The target was the bacterial chemotaxis protein CheW.

Target sequence: MDNSVLNETKQYLTFKLTDEVFGVDVAQVREILDYVKITKVPQTPEFMKGVINLRGSVVPVVDMNLKFGMSSTEKTVNTCIVVVEVKIGDETTVIGALVDSVQEVFEIESKNIEPAPKIGTRLKTEFIKGMGKHNETFIIILDIDKVFSSEELNLVQNTVNAKTNEETLIS

Starting minibinder: SAYRIYSFNDYEEAREVIEMLGLGPDVVKINKDKVVVRRKTEREAKELAERIYRAYEEWLLENQ

This is the structural model for those sequences.
């Protein structure tokens, strides 16, 4: 067991989904985009909003509110797409996470992340690394590699590949 | 405050581009291959992130 991991300081990007504040490891964040029109992919779950063209690459976008069982994300001036790089099995995949707003970037030591309480969360335990606290606000620290399944992503990718073979997706 | 993040291939590329633009630590922080932009407004953060992206594109063309 590597004790250095328990003492590491990491940066987290925080964002809101409805009334809750979540955090993701900045090391897994590729970039943050303003809301752009998302091309719907038919016959996918409601939380799979569709795809965007990010500088020539097709990136699937997930409505994080819907993924976590909340009301769908409303478009506002604060709505953002957080582009994350996640590892699923042996593969690394780029996914856009549609969120209500981005809050801030801050540092926290791993030892200061506490186990998530059972009460008050509908999220699968595997999605959550733990709870942080910042400015009197609890932050749900996500294990973003665990949030998405290969099956969910394959539905979008298979449809996008078929469409790309017939015509180029619009940028 | 408003934030944007942009990823480079590594720290050296990020450092060179940020130095080229003359950006100070009050608006940009470099963490490994990530650049974290902090500005007062979303518009300012977006504009600076786009400046960084365009500068990096030019850097890549000159250093292929």
């Amino acid at each position: 067991m590597d004790n250095s991991v328990l003492n590491e300081t990491k940066q987290y990007l925080t964002f809101k989904l409805t009334d809750e504040v979540f955090g993701v490891d900045v090391a897994q964040v590729r970039e943050i985009l303003d809301y752009v029109k998302i091309t719907k992919v038919p016959q996918t779950p409601e939380f799979m909003k569709g795809v965007i063209n990010l500088r020539g690459s097709v990136v699937p976008v997930v409505d994080m509110n819907l993924k976590f069982g909340m009301s769908s994300t409303e478009k506002t001036v604060n709505t953002c797409i957080v582009v994350v790089e996640v590892k699923i099995g042996d593969e690394t995949t780029v996914i856009g996470a549609l969120v209500d707003s981005v809050q801030e970037v801050f540092e926290i030591e791993s030892k200061n992340i506490e186990p998530a309480p059972k009460i008050g969360t509908r999220l699968k335990t595997e999605f959550i690394k733990g709870m942080g606290k910042h400015n009197e606000t609890f932050i749900i620290i996500l294990d973003i590699d665990k949030v998405f399944s290969s099956e969910e992503l394959n539905l979008v990718q298979n449809t996008v590949n078929a469409k790309t073979n017939e015509e180029t997706l619009i940028s | 405050s408003a934030y944007r993040i942009y990823s480079f291939n590594d720290y050296e590329e990020a450092r060179e581009v940020i130095e080229m633009l003359g950006l100070g630590p009050d608006v940009v922080k470099i963490n490994k291959d990530k650049v974290v932009v902090r500005r007062k407004t979303e518009r300012e953060a977006k504009e600076l992130a786009e400046r960084i992206y365009r500068a990096y594109e030019e850097w890549l063309l000159e250093n292929q």

All structures and effects on binding here were computed rather than measured, and are presumably reasonable guesses.

The first mutant, carrying the binder changes Y6→R and N31→F, showed a large loss of predicted affinity against the starting design. Y6, on the binder's first strand, had rested against target E31, while N31, on the second, had hydrogen-bonded to target Q11. The mutant could not be placed reliably on CheW. A phenylalanine side chain cannot make that hydrogen bond, but either change could have been responsible, and the start remained the working design.

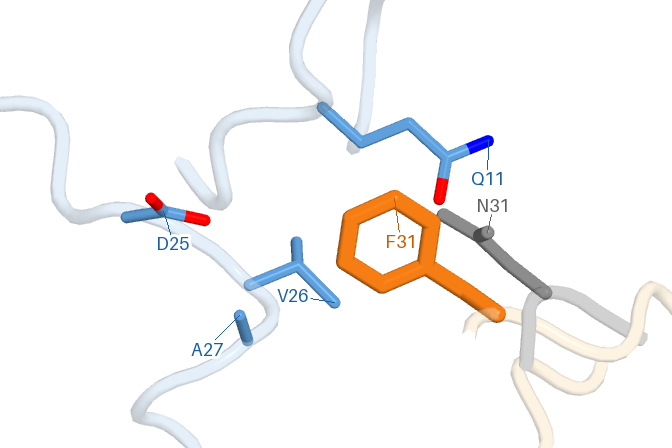
Binder N31→F near target Q11, D25, V26 and A27, with the old side chain in gray, the new one in orange and target residues in blue. The close-ups each come from a single predicted structure, whose polar contacts are dashed; the text follows the consensus of the predictions, so the two can differ.

K34→Y was predicted to be highly detrimental to binding relative to the working design. This lysine, on the binder's third strand, had lain along target V26 and A27 and donated a hydrogen bond to the backbone of V29. No dependable binding mode emerged with tyrosine, perhaps because a rigid, neutral ring could not stand in for a flexible chain with a charged tip.

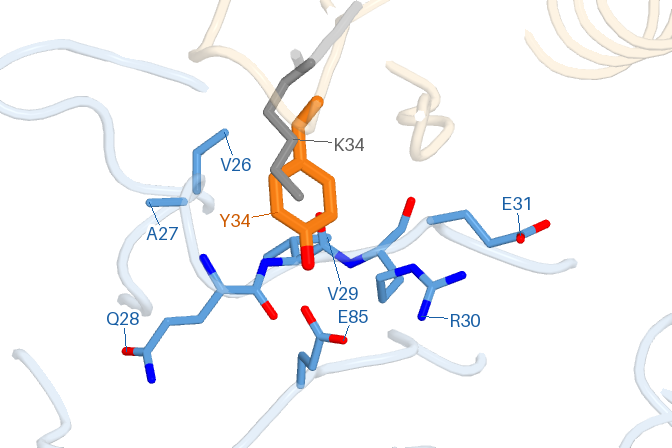
Binder K34→Y, overlaid on the earlier pose, near target V26, A27, V29 and E85.

Together, R4→Y and K34→I were predicted to reduce affinity sharply. R4, on the first strand, had contacted target I32 and formed a salt bridge with target D34. Neither new side chain was charged, and isoleucine could not replace lysine's hydrogen bond to target V29. The modelled complex was too uncertain to show new contacts, and the share due to each change was unknown.

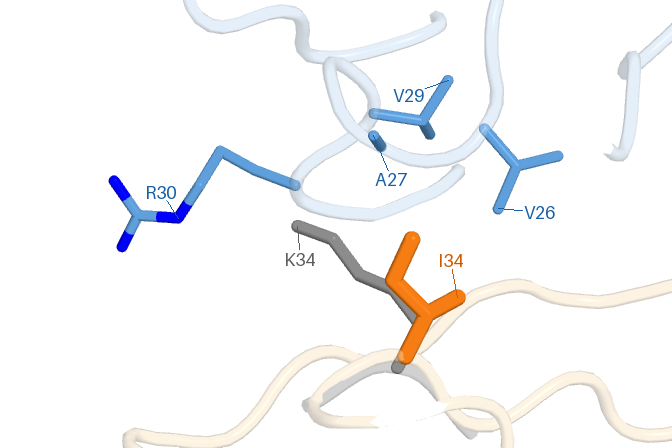
Binder K34→I, overlaid on the earlier pose, beside target V26, A27, V29 and R30.

With E42→R, the complex was expected to form much more readily. The glutamate, on the binder's second helix, had made no lasting contact with CheW. Arginine formed a salt bridge with target D34, leaned on N78 and hydrogen-bonded to the loop backbone at V77, N78 and T79. Its long, positive side chain seemed well suited to an acid lying beside backbone carbonyls. Elsewhere, binder K34 gained a salt bridge to target E85. This mutant became the working design.

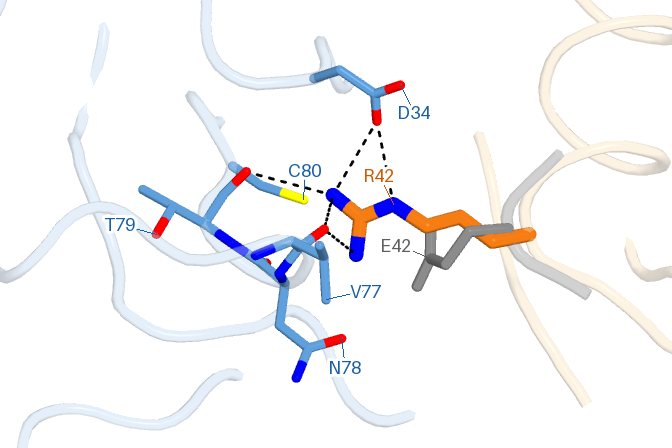
Binder E42→R with target D34, V77, N78, T79 and C80.

The Y53→D mutant came out about level with the working design in predicted affinity. The tyrosine, also on the second helix, had lain against target R55. Aspartate found no steady partner despite its complementary charge, possibly because it was too short, and binder Y6 lost its contact with target E31. Neither lost contact appeared to matter much. The change was not kept.

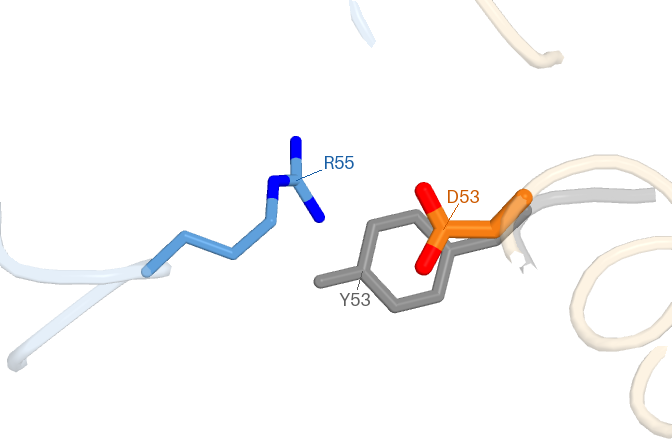
Binder Y53→D near target R55.

K34→S was computed to be very harmful to binding. In the working design, the lysine touched target V26 and A27, bonded to the V29 backbone and paired with E85. The serine mutant had no trustworthy placement. Since a small polar residue had now fared poorly, as the bulky tyrosine had, the position probably needed reach and positive charge.

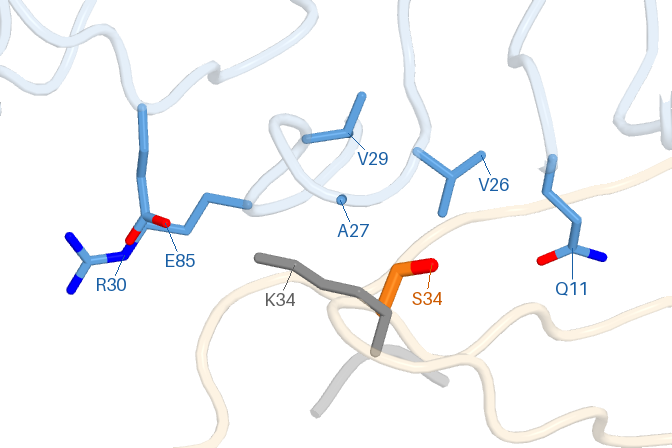
Binder K34→S, overlaid on the earlier pose, near target V26, A27, V29 and E85.

Compared with the working design, Y3→E was predicted to weaken affinity greatly. The tyrosine ring, on the first strand, had covered target E104 and V105, and without it the binder's position was unresolved. Glutamate plausibly offered too little nonpolar surface to the valine while bringing a negative charge close to E104.

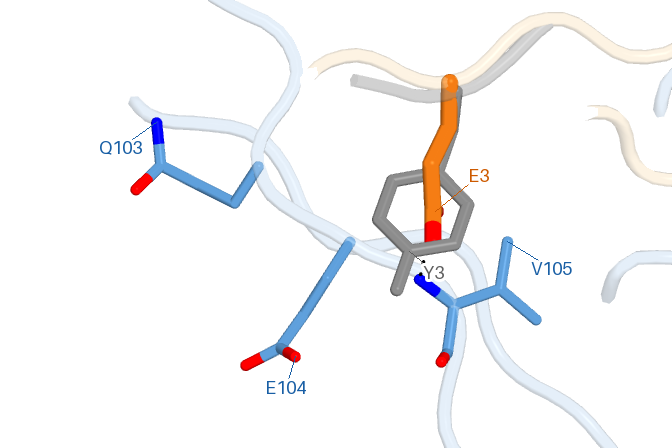
Binder Y3→E beside target Q103, E104 and V105.

After R4→I, the modelled complex formed far less readily. The salt bridge to target D34 disappeared, and isoleucine only grazed target I32, where arginine had made firm contact. The rest of the strand loosened too: binder I5 lost target L13, binder Y6 lost target E31, and binder S7 lost its hydrogen bond to target V29. This suggested that the arginine helped hold the whole first strand against CheW.

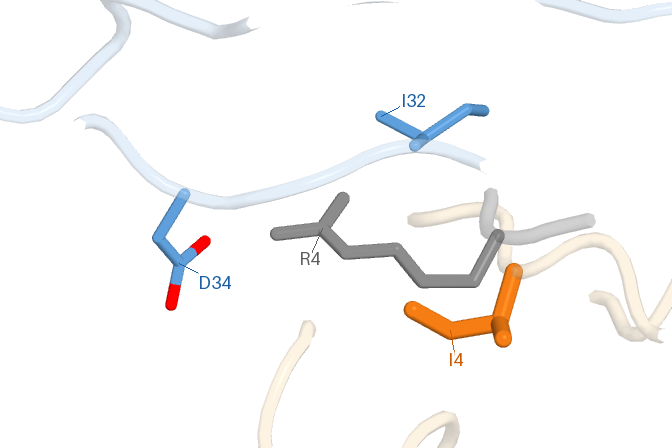
Binder R4→I with target I32 and D34.

The mutant combining K32→G and Y53→R gave a gain in predicted affinity. Binder position 32, in a loop, had no steady contact with the target before or after. R53 lay against target R55, as tyrosine had, although this put two positive charges close together. Arginines can stack and glycine can ease a tight turn, but the contacts did not explain the gain or assign it to either change. Both were carried into the working design.

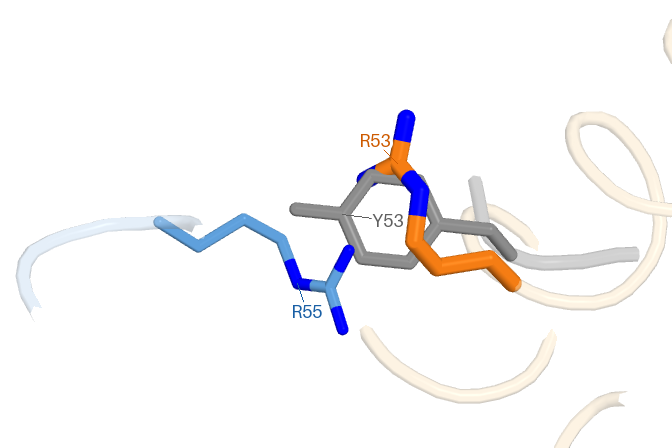
Binder Y53→R beside target R55.

D10→S was likely neutral for binding, according to the prediction. Neither aspartate nor serine in this binder loop made a persistent contact with CheW, so the lost charge presumably mattered little to the interface. The working design kept D10.

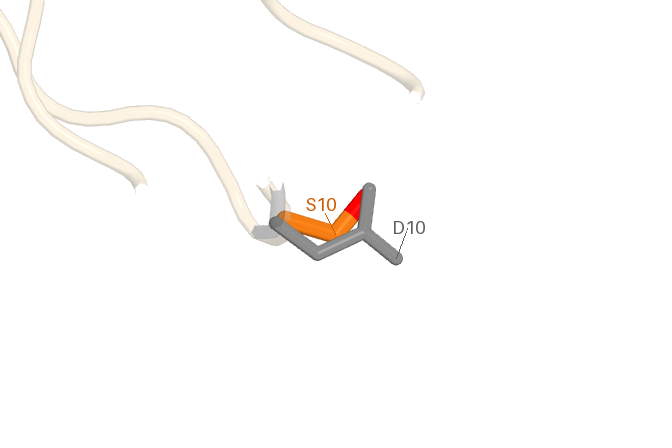
Binder D10→S, with no target residue close enough to be drawn.

The pair V36→Y and E57→D was predicted to cut affinity severely. V36, on the third strand, had sat against target V105, whereas E57, on the second helix, had only brushed target R55. The mutant settled into no reliable arrangement. Crowding by a large ring in a space suited to valine was a reasonable guess, though the shorter acid at 57 could not be ruled out.

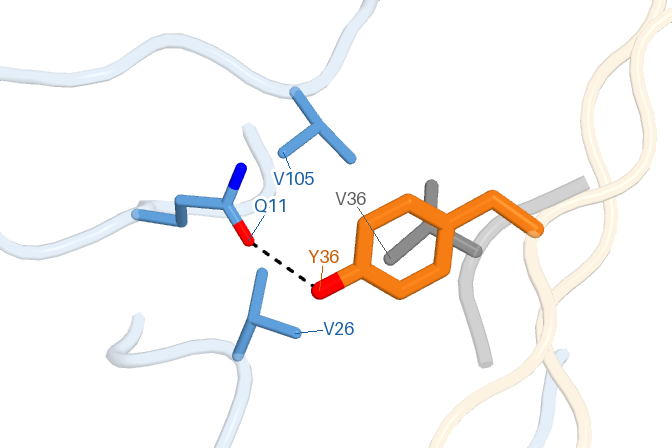
Binder V36→Y near target Q11, V26 and V105.

When K34→Y was tried again, now in the working design with G32, R42 and R53, the complex was expected to form far less readily. The lysine had been touching target V26, A27 and V29, with a hydrogen bond to the V29 backbone and a salt bridge to E85. Tyrosine once more left the binding mode uncertain, so the changes adopted elsewhere apparently could not make up for those interactions.

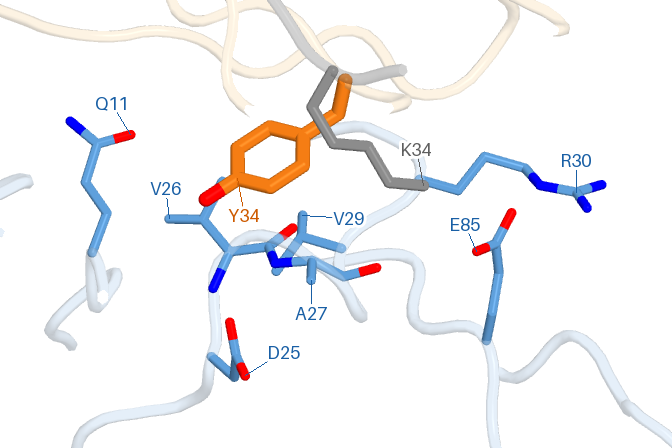
Binder K34→Y, overlaid on the earlier pose, near target Q11, V26, A27, V29 and E85.

The mutant with V36→I and R42→K showed a loss of predicted affinity. Isoleucine kept the contact with target V105 and added one with V26. Lysine, however, made only a hydrogen bond to target N78, giving up arginine's salt bridge to D34 and its bond to the V77 backbone. Arginine's broad guanidinium group can engage several partners more easily than lysine's amine, which made position 42 the likelier cause, although neither change was tested alone.

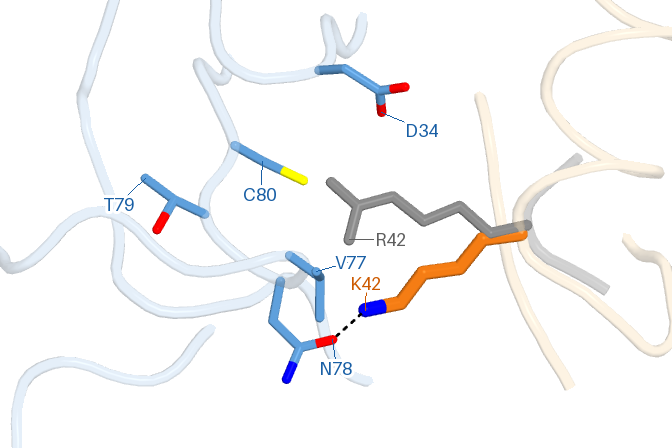
Binder R42→K with target D34, V77, N78, T79 and C80.

S7→V was predicted to be detrimental to binding. The serine, on the first strand, had hydrogen-bonded to the backbone of target V29 and R30, and its main chain had also paired with R30. Valine still touched R30 but made none of those bonds. Binder R4 and K34 gained bonds to the backbone of target I32 and A27, respectively, but binder I5 slipped off target L13, and K34 lost its packing against target V26 and A27. A small hydroxyl-bearing residue seemed a better match for this exposed backbone than a branched, nonpolar one.

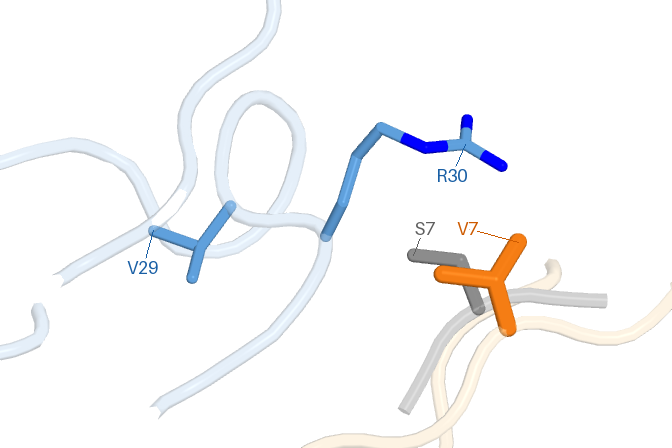
Binder S7→V beside target V29 and R30.

S7→Q with K34→L was predicted to lower affinity steeply. Both original side chains had hydrogen-bonded to the backbone of target V29, and the lysine had also paired with target E85. Leucine could supply neither interaction, and glutamine may have been too long for serine's place. Without a credible model of this complex, those explanations remained tentative, and the two effects could not be separated.

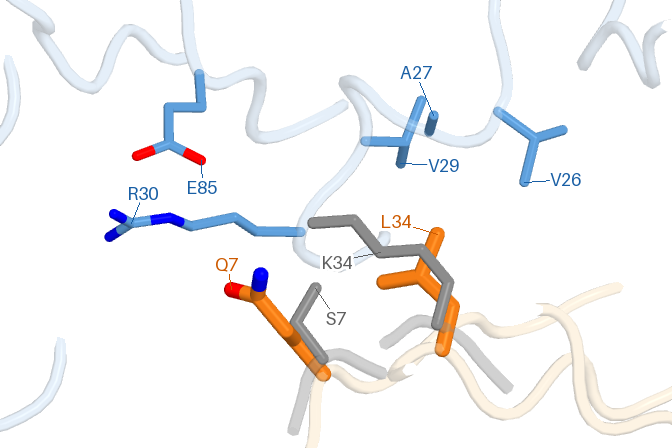
Binder K34→L and S7→Q near target V26, A27, V29, R30 and E85.

With Y6→V, the complex was expected to form more readily. By this stage the tyrosine only skimmed target R30, E31 and R55, and valine kept just a light touch on R30. Binder R53 gained a salt bridge to target E31, and binder R4 a hydrogen bond to the backbone of target I32. In exchange, binder I5 lost target L13, and binder S7 lost its bond to target V29 and its main-chain pairing with R30. Valine suits a strand, and removing the ring may have let R53 reach E31. The change joined the working design.

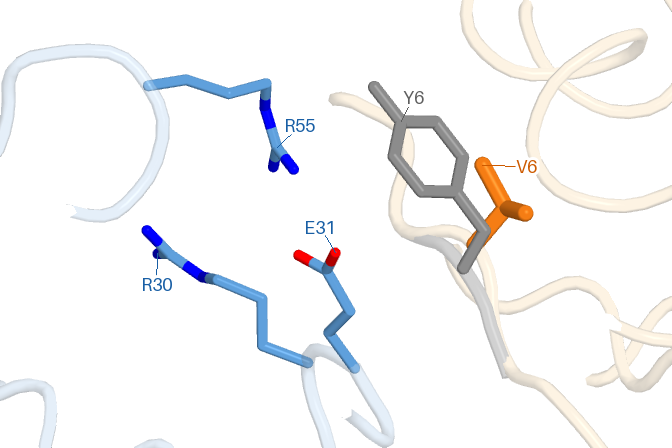
Binder Y6→V with target R30, E31 and R55.

The mutant bearing K34→R and V36→A lost predicted affinity against the working design. Arginine retained lysine's contacts, including the salt bridge to target E85, and added a hydrogen bond to the backbone of target A27. Alanine scarcely reached target Q11 and V105, where valine had sat firmly against V105. Binder I5 also lost target V26, while binder Y3 picked up target Q103. Thinner nonpolar packing at 36 was a plausible cause, but a cost from the larger arginine could not be excluded.

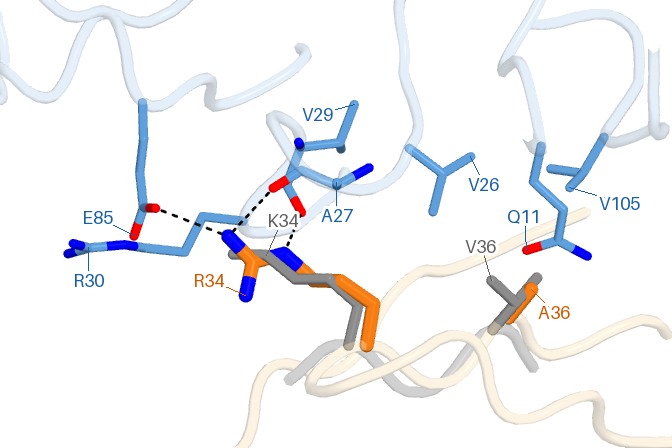
Binder K34→R and V36→A near target Q11, V26, A27, V29, E85 and V105.

The best design overall carried Y6→V, K32→G, E42→R and Y53→R. It was predicted to bind far better than the start, and its interface was modelled with confidence.

Final sequence: SAYRIVSFNDYEEAREVIEMLGLGPDVVKINGDKVVVRRKTRREAKELAERIRRAYEEWLLENQ

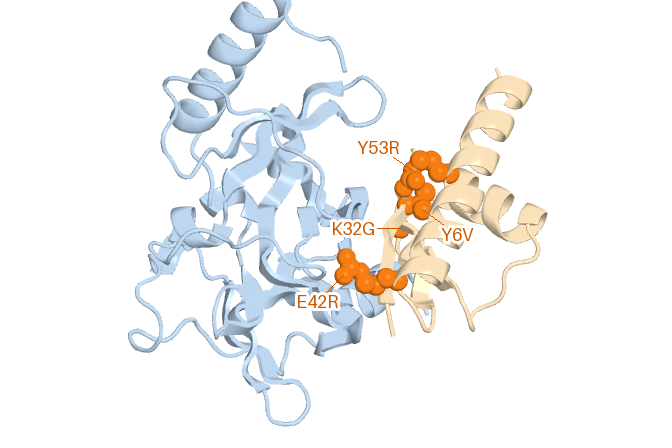
The final complex, with CheW in pale blue, the binder in pale orange and the side chains that differ from the start as orange spheres.

Overall, the predictions favored a binder whose first strand lay along target V29 to I32, supported by nonpolar packing. Binder Y3 and the medium-sized V36 covered target V105, while binder I5, which was never varied, rested on target V26, V29 and I32. A small hydrogen-bonding residue at binder position 7 suited the backbone of target R30, and a compact valine was preferred to tyrosine at 6 with R53 present. Binder N31 supplied a hydrogen bond to target Q11, though its value was not isolated.

Around that core, the predictions favored long, positive side chains facing CheW's acids. Binder R4, R42 and K46 converged on target D34, with R42 also holding the backbone of target V77. Binder K34 linked the backbone of target V29 to E85, binder R53 paired with target E31, and binder K29 with target E107. Single changes gave the strongest support to R4, K34 and R42, whereas K29 and K46 went untested.

The predictions argued against an acid at binder position 3 or 42, an uncharged residue at 4 or 34, and valine at 7. Lysine at 42 and replacements for V36 also looked unfavorable, although only in paired changes. The binder's loop position 10, away from the interface, accepted serine with little predicted effect.